Client: The target is a DNA-binding MarR family transcriptional regulator from Hyphomicrobiales: MSHPCFCILLRQAARKTSSVYDNALAPLGINVAQFSTLRKIRRAGSISLTELAHLSELDRSTMGRNVKVLQRMGLIEPAVSDDHRETSVTLTAEGRDLVERGGPLWDQAQEEIEAKLGEDGVEQLQSLLRSLD

My starting binder is this nanobody: EVQLVESGGGVVQPGGSLRLSCAASGSLFSNAVLAWYRQAPGKQRELVALIYPDGYSRSADSVKGRFTISRVNAKDTVYLQMNSLRPEDTALYYCYMNARIGSNYEEYWGQGTLVTVSS

The predicted pose of the binder on its target:
Amino acid sequence: MSHPCFCILLRQAARKTSSVYDNALAPLGINVAQFSTLRKIRRAGSISLTELAHLSELDRSTMGRNVKVLQRMGLIEPAVSDDHRETSVTLTAEGRDLVERGGPLWDQAQEEIEAKLGEDGVEQLQSLLRSLD
Amino acid sequence: EVQLVESGGGVVQPGGSLRLSCAASGSLFSNAVLAWYRQAPGKQRELVALIYPDGYSRSADSVKGRFTISRVNAKDTVYLQMNSLRPEDTALYYCYMNARIGSNYEEYWGQGTLVTVSS
């Protein structure tokens, strides 16, 4: 390829970095997107699917599907939602424990990325992203 | 192509024991979340037990202390040991696997194995 599309290049970079986190989280049986979603739920305590989708920058139907999978994995459960006609979710005990166990694995992935990029690479990545604003 | 094959179901008297097995074909097992679900006639499918790749496991409150889930990654097999069986444990038992494919996860279900606890 003599003329790489920048969109394709950035998607490759995202895939490569996500793979590092996904591999680090493999002992938990989840990927980085799922772990991020669980951490958002933990931080909120209880959160509607609409608000969770907003925080995750996903459409409501995609978040609904993602939540159903996490429910079947035993990590989240419906929560009481008196004020809305919409389902709210919270972590199960298993979900809370998994998020706690995931912290060190996430830290490993962070360290791996820092090592791969080096000090200069980390600074350049942040600067590059700011340039795309 | 991933397939889940359950075995070990059958008819047993109350107080008896059975051991269910679920063998996965394909190479997705080691980092998967495994579970057993069951569906009694006229009821919704319900979770029985879960086990995560790191070995953490949990049984539903209704079977706690009686059913134990385990996995043997070298055999790509998950087990459900069912002790002190009761008539209300009569159901079709399904193996469930949530496994990573690339950056996503896919869900797989077995066809089910019937457990009948007759008084």

Where does it sit?

Consultant: On a mostly helical surface formed by target residues D22 to Q34, V69 to L75, and E94 to R101. Numbering is sequential along each chain, with no antibody scheme. Structures and effects alike are computed, not measured, and each effect comes from comparing predicted interfaces. The parent means the best design so far.

Client: After N31W and P53Y, does binding go down?

Consultant: Yes, predicted binding falls sharply. The binder's N31 in CDR1 rests against target A26, and its P53 in CDR2 against target P27, L28 and G29. The mutant has no reliable placement. Two large rings may crowd this close fit, though neither can be blamed alone.

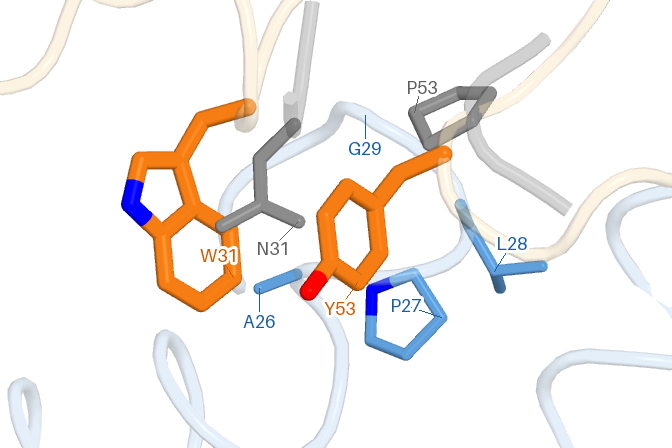
N31W and P53Y beside target A26 to G29, with old side chains gray, new ones orange and target residues blue. Here and below, any dashes link polar atoms that lie close in one sampled model; the discussion ignores those that don't recur across predictions.

Client: Would Y52F with N98K hurt how the binder sticks?

Consultant: Yes, it is predicted to hurt badly. Y52 in CDR2 hydrogen-bonds to the target's M73 backbone and touches its L75 and L98, while N98 in CDR3 meets that same methionine. The mutant finds no dependable pose, perhaps through losing the hydroxyl, burying a charge, or both.

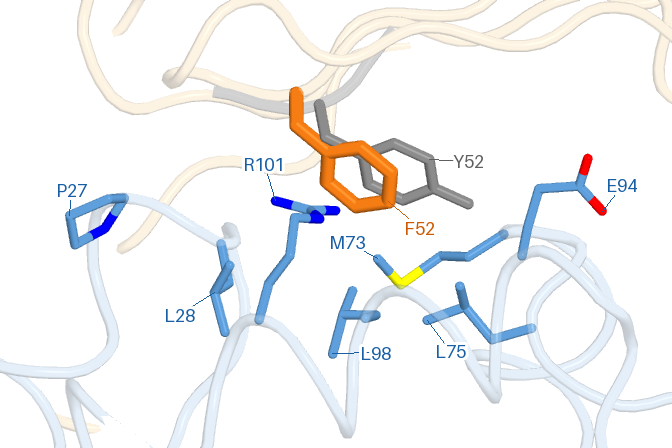
Y52F near target M73, L75 and L98.

Client: Does N104G strengthen or weaken the complex?

Consultant: It weakens the modelled complex. Either residue at this CDR3 position only grazes target N31, but contacts shift elsewhere, and the binder's R100 loses its hydrogen bond to target N23. Glycine may loosen the loop.

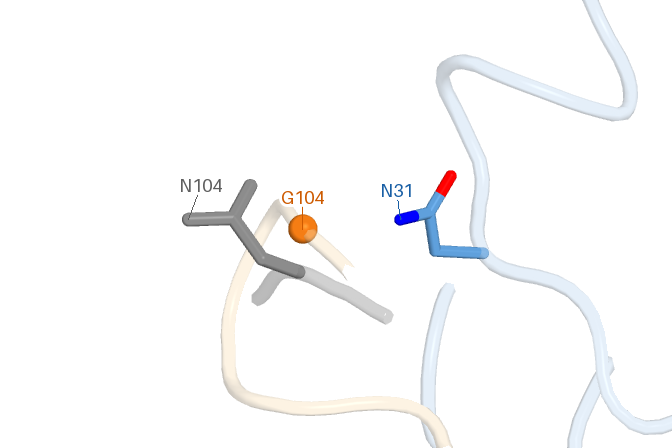
N104G beside target N31.

Client: Is the mutant with L50F and R58Q worse at binding than the parent?

Consultant: Yes, far worse in the prediction. In CDR2, L50 skims target M73 and G74, and R58 forms a salt bridge with target E94. No convincing pose remains, so I cannot say what either replacement does.

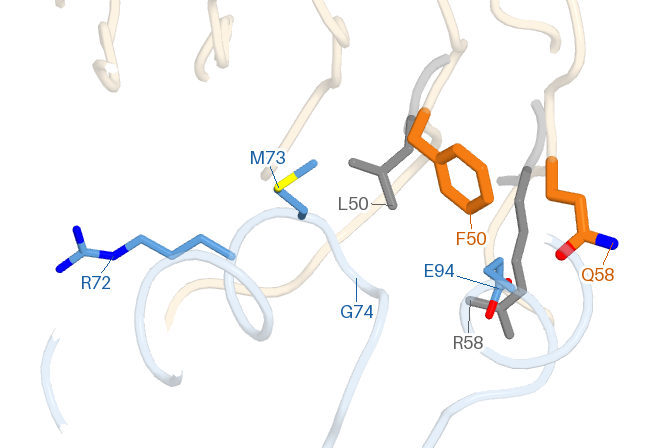
L50F and R58Q near target M73, G74 and E94.

Client: What would you expect R58H to do to binding?

Consultant: Probably strengthen it. Histidine stays against target E94 and trades the salt bridge for a hydrogen bond, while the binder's Y56 gains contact with target D97. A full positive charge seems unnecessary here. This mutant becomes the parent.

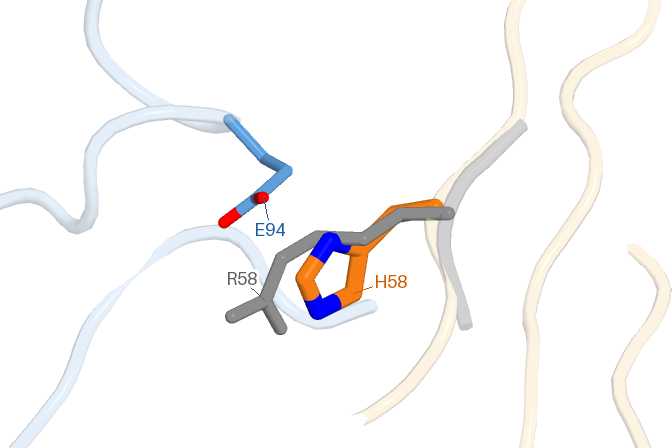
R58H beside target E94.

Client: Does binding drop after Y52D?

Consultant: Yes, the predicted drop is large. Tyrosine lies against target L75 and L98 and bonds to the target's M73 backbone, whereas the mutant has no trustworthy pose. A short, charged side chain probably suits this greasy patch poorly.

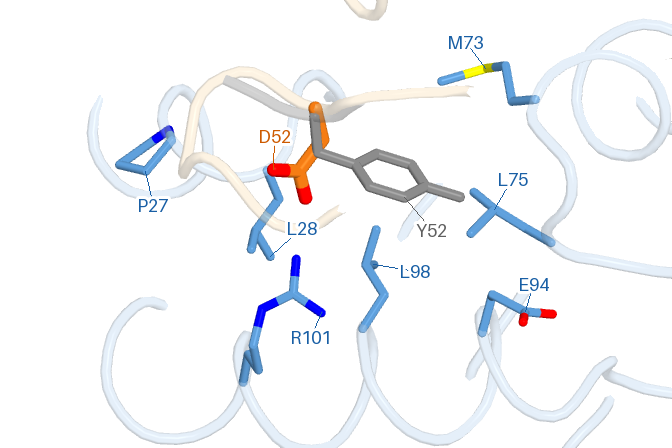
Y52D laid onto the parent's pose, near target M73, L75 and L98.

Client: Would Y52L with Y105F hurt binding?

Consultant: Yes, it is expected to. Leucine loses the bond to target M73 and only brushes the surface. In CDR3, phenylalanine still covers target G29 to N31 and reaches target Q34, but loses the hydrogen bond to the target's I30 backbone. Either loss could matter.

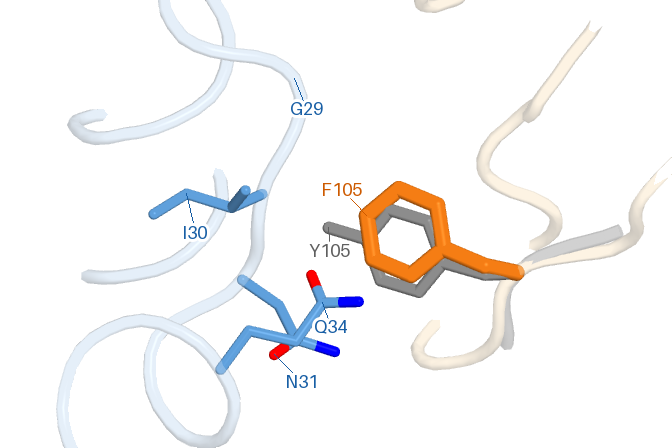
Y105F near target G29, I30, N31 and Q34.

Client: Do V33S and Y56H together strengthen or weaken the complex?

Consultant: They strengthen the computed complex, and both carry forward. In CDR1, serine only skims target G29 and M73, where valine sits snugly. In CDR2, histidine keeps tyrosine's contact with target R101 but leaves target D97. The binder's Y52 and H58 also lose hydrogen bonds, so the contacts don't explain the gain.

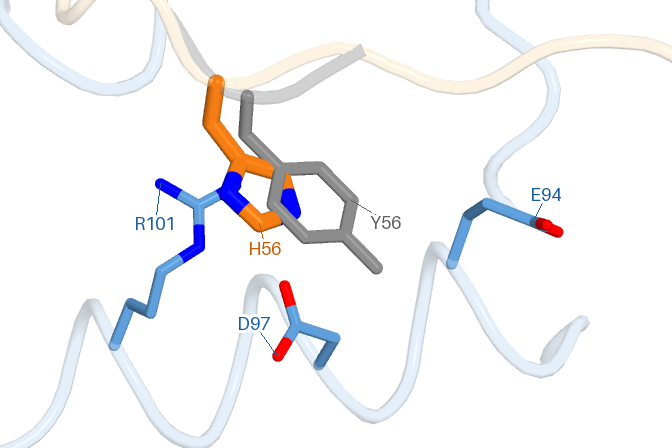
Y56H near target E94, D97 and R101.

Client: Is the N98S mutant a worse binder than this parent?

Consultant: Yes, it is predicted to be worse. Asparagine lightly touches target G29, V69 and M73. Serine settles against that methionine, and the binder's Y96 gains contact with target R72, which leaves the decline unexplained.

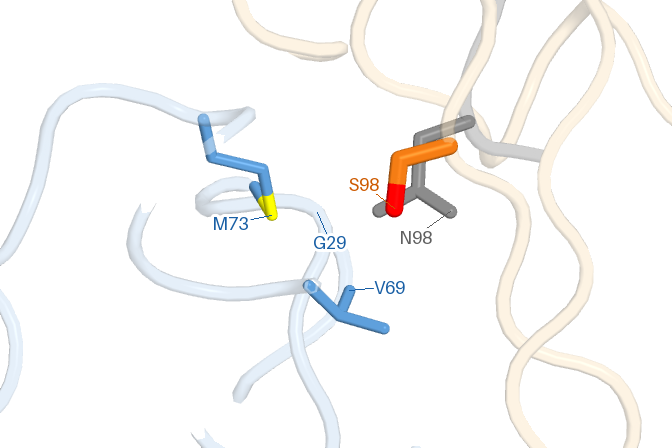
N98S near target G29, V69 and M73.

Client: What should N31G with H58F do to binding, if anything?

Consultant: I expect it to strengthen binding, and this mutant becomes the parent. Binder position 31 has no lasting contact before or after. Phenylalanine lies against target E94 as histidine does, perhaps covering the glutamate's carbon chain better, but the two changes cannot be separated.

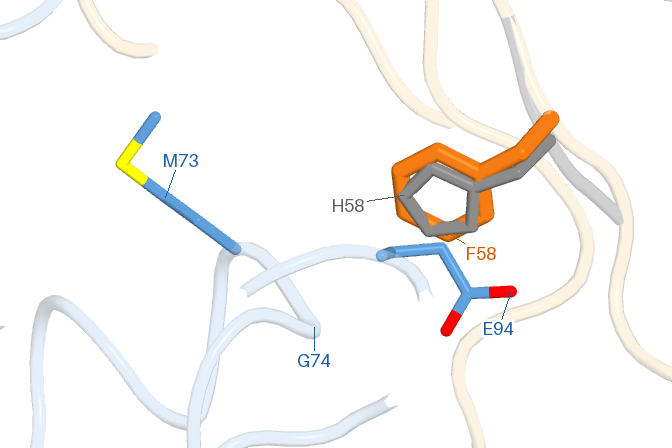
H58F near target M73, G74 and E94.

Client: After S33R and Y105F, does binding go down?

Consultant: Yes, modelled binding falls steeply. S33 sits close to target L28, G29 and M73, and Y105 bonds to the target's I30 backbone. The mutant cannot be placed reliably. Arginine may be too bulky there, and the missing hydroxyl may add to the cost.

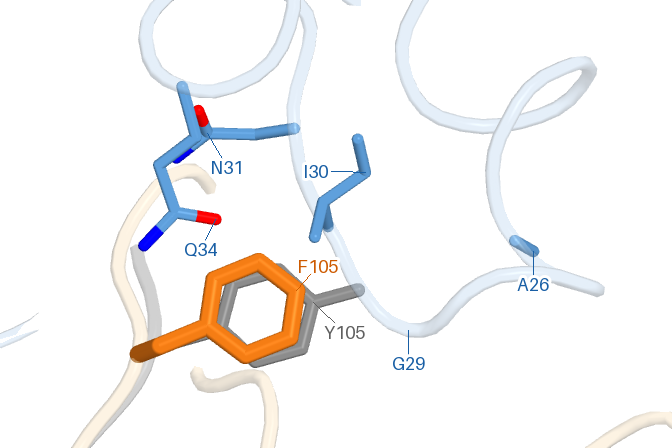
Y105F near target G29, I30, N31 and Q34.

Client: Would R100S with S103R hurt the binder's grip?

Consultant: Yes, that is the prediction. In CDR3, position 100 leaves target D22 and N23 for target I30 and Q34. Position 103 loses its backbone hydrogen bond to target N31 and brings a positive charge near target R15, which may repel it.

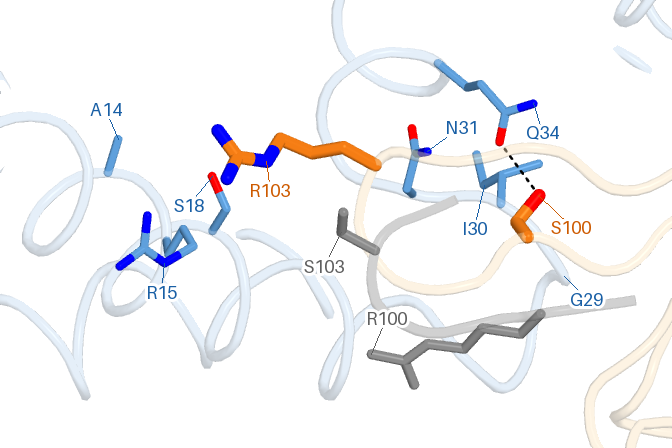
R100S and S103R near target R15, I30, N31 and Q34.

Client: Does Y52V with D54Y strengthen or weaken the complex?

Consultant: It greatly weakens the predicted complex. In the parent, Y52 rests on target L28 and L98, while D54 makes a backbone hydrogen bond with target P27 and a salt bridge with target R101. Neither replacement holds a steady contact and the binder shifts, suggesting that this part of CDR2 anchors it.

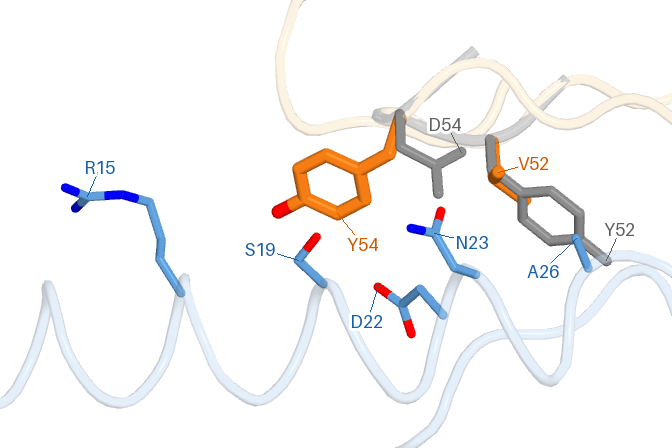
Y52V and D54Y, with the parent laid onto the new pose, near target S19, D22, N23 and A26.

Client: Is the mutant with N98Y and R100H worse than the parent?

Consultant: Yes, its computed binding is worse. Tyrosine sits more firmly on target V69 and M73, histidine moves to target G29 to N31, and both bond to target Q34. Those gains may not repay the loss of arginine's contacts with target D22 and N23, or of the bond from binder S103 to target N31.

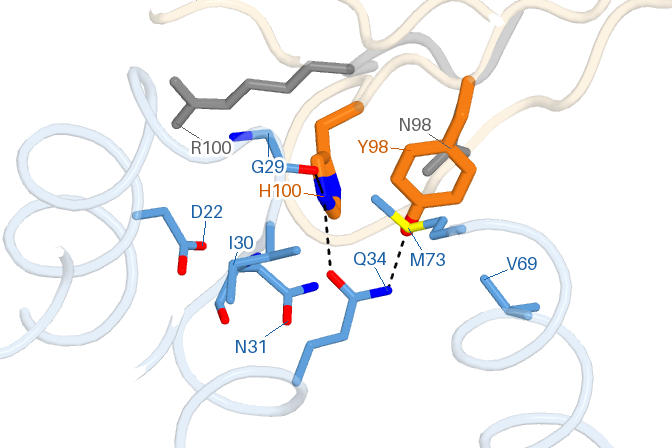
N98Y and R100H near target D22, N31, Q34, V69 and M73.

Client: What would you expect from S33T with S103I?

Consultant: Probably weaker binding. Threonine makes fuller contact with target M73, and isoleucine keeps the backbone bond to target N31. The framework's Y37 no longer leans on target R72, but the contacts give no clear cause.

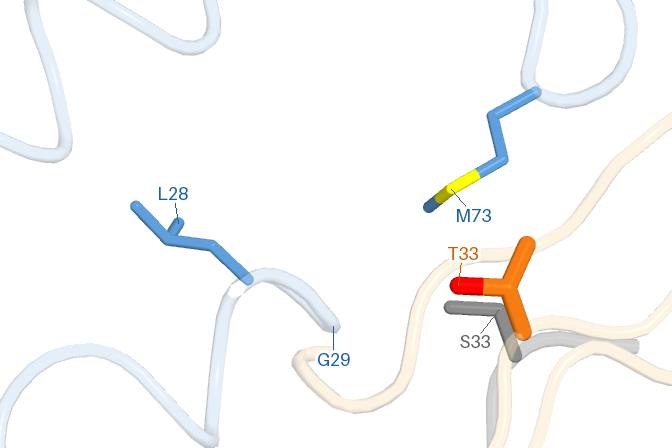
S33T near target L28, G29 and M73.

Client: Does binding fall after P53A and R100Y?

Consultant: Yes, it is predicted to fall a long way. Alanine only grazes target P27 and G29, where proline fits closely. Tyrosine hardly reaches target D22 and lacks arginine's bond to target N23. Loosening two loops at once may explain the size of the loss.

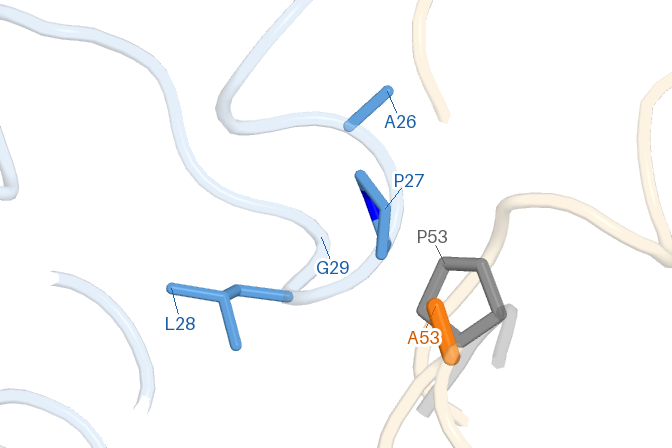
P53A beside target A26 to G29.

Client: Would F58Q with Y96D hurt binding?

Consultant: Yes, it is expected to hurt. Glutamine stays on target E94 and adds a bond to the target's M73 backbone. In CDR3, aspartate loses tyrosine's light touch on target R72 and M73, and the binder's E107 stops resting against target V69 and R72. The added acid may disturb E107, though neither change is isolated.

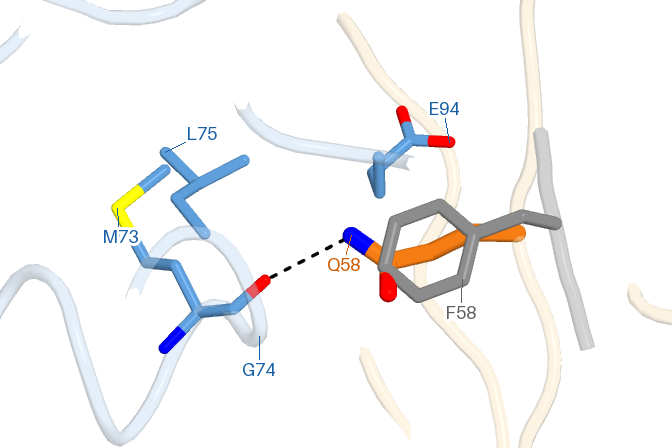
F58Q near target M73, G74, L75 and E94.

Client: Do P53L and S103N strengthen or weaken the complex?

Consultant: They weaken it in the prediction. Leucine keeps proline's contact with target P27 but loses target G29. Asparagine retains the backbone bond to target N31 and adds contacts with target S19 and D22. Proline's shape may matter more than those additions.

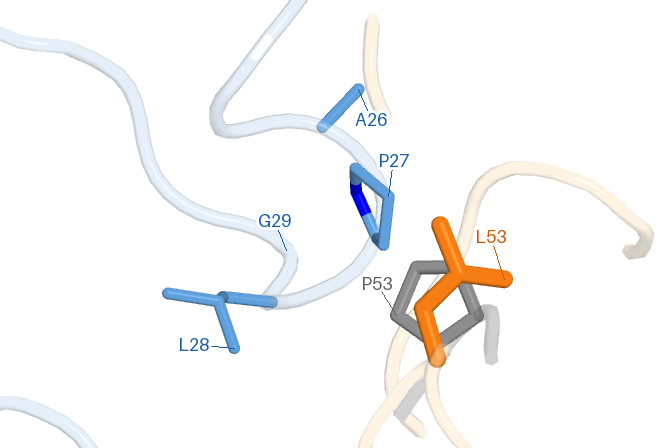
P53L beside target A26 to G29.

Client: Which design comes out best?

Consultant: The one carrying N31G, V33S, Y56H and R58F, which is predicted to bind far better than the start: EVQLVESGGGVVQPGGSLRLSCAASGSLFSGASLAWYRQAPGKQRELVALIYPDGHSFSADSVKGRFTISRVNAKDTVYLQMNSLRPEDTALYYCYMNARIGSNYEEYWGQGTLVTVSS

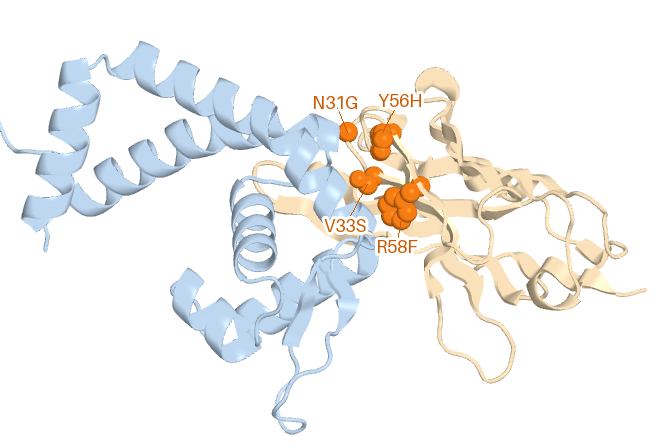
The final complex, with the target pale blue, the binder pale orange and side chains that differ from the start as orange spheres.

Client: So what does this target want from a binder?

Consultant: In CDR2, the predictions favor tyrosine at 52 against target L28 and L98, proline at 53 over target P27 and G29, and aspartate at 54 paired with target R101. They also favor histidine at 56 against that arginine, and a ring at 58 against target E94, with no salt bridge required.

In CDR3, they favor arginine at 100 for target D22 and N23, serine at 103 beside target N31, and tyrosine at 105 bonding to the target's I30 backbone, with the asparagines at 98 and 104 retained. The binder's Y37 and E107 hold target R72, though no mutant tests them.

Small residues appear to suit binder positions 31 and 33. The predictions argue against aspartate at 52 and, less certainly because the changes come in pairs, against bulk at 33, 50 or 53, an acid at 96, and positive charge near target R15.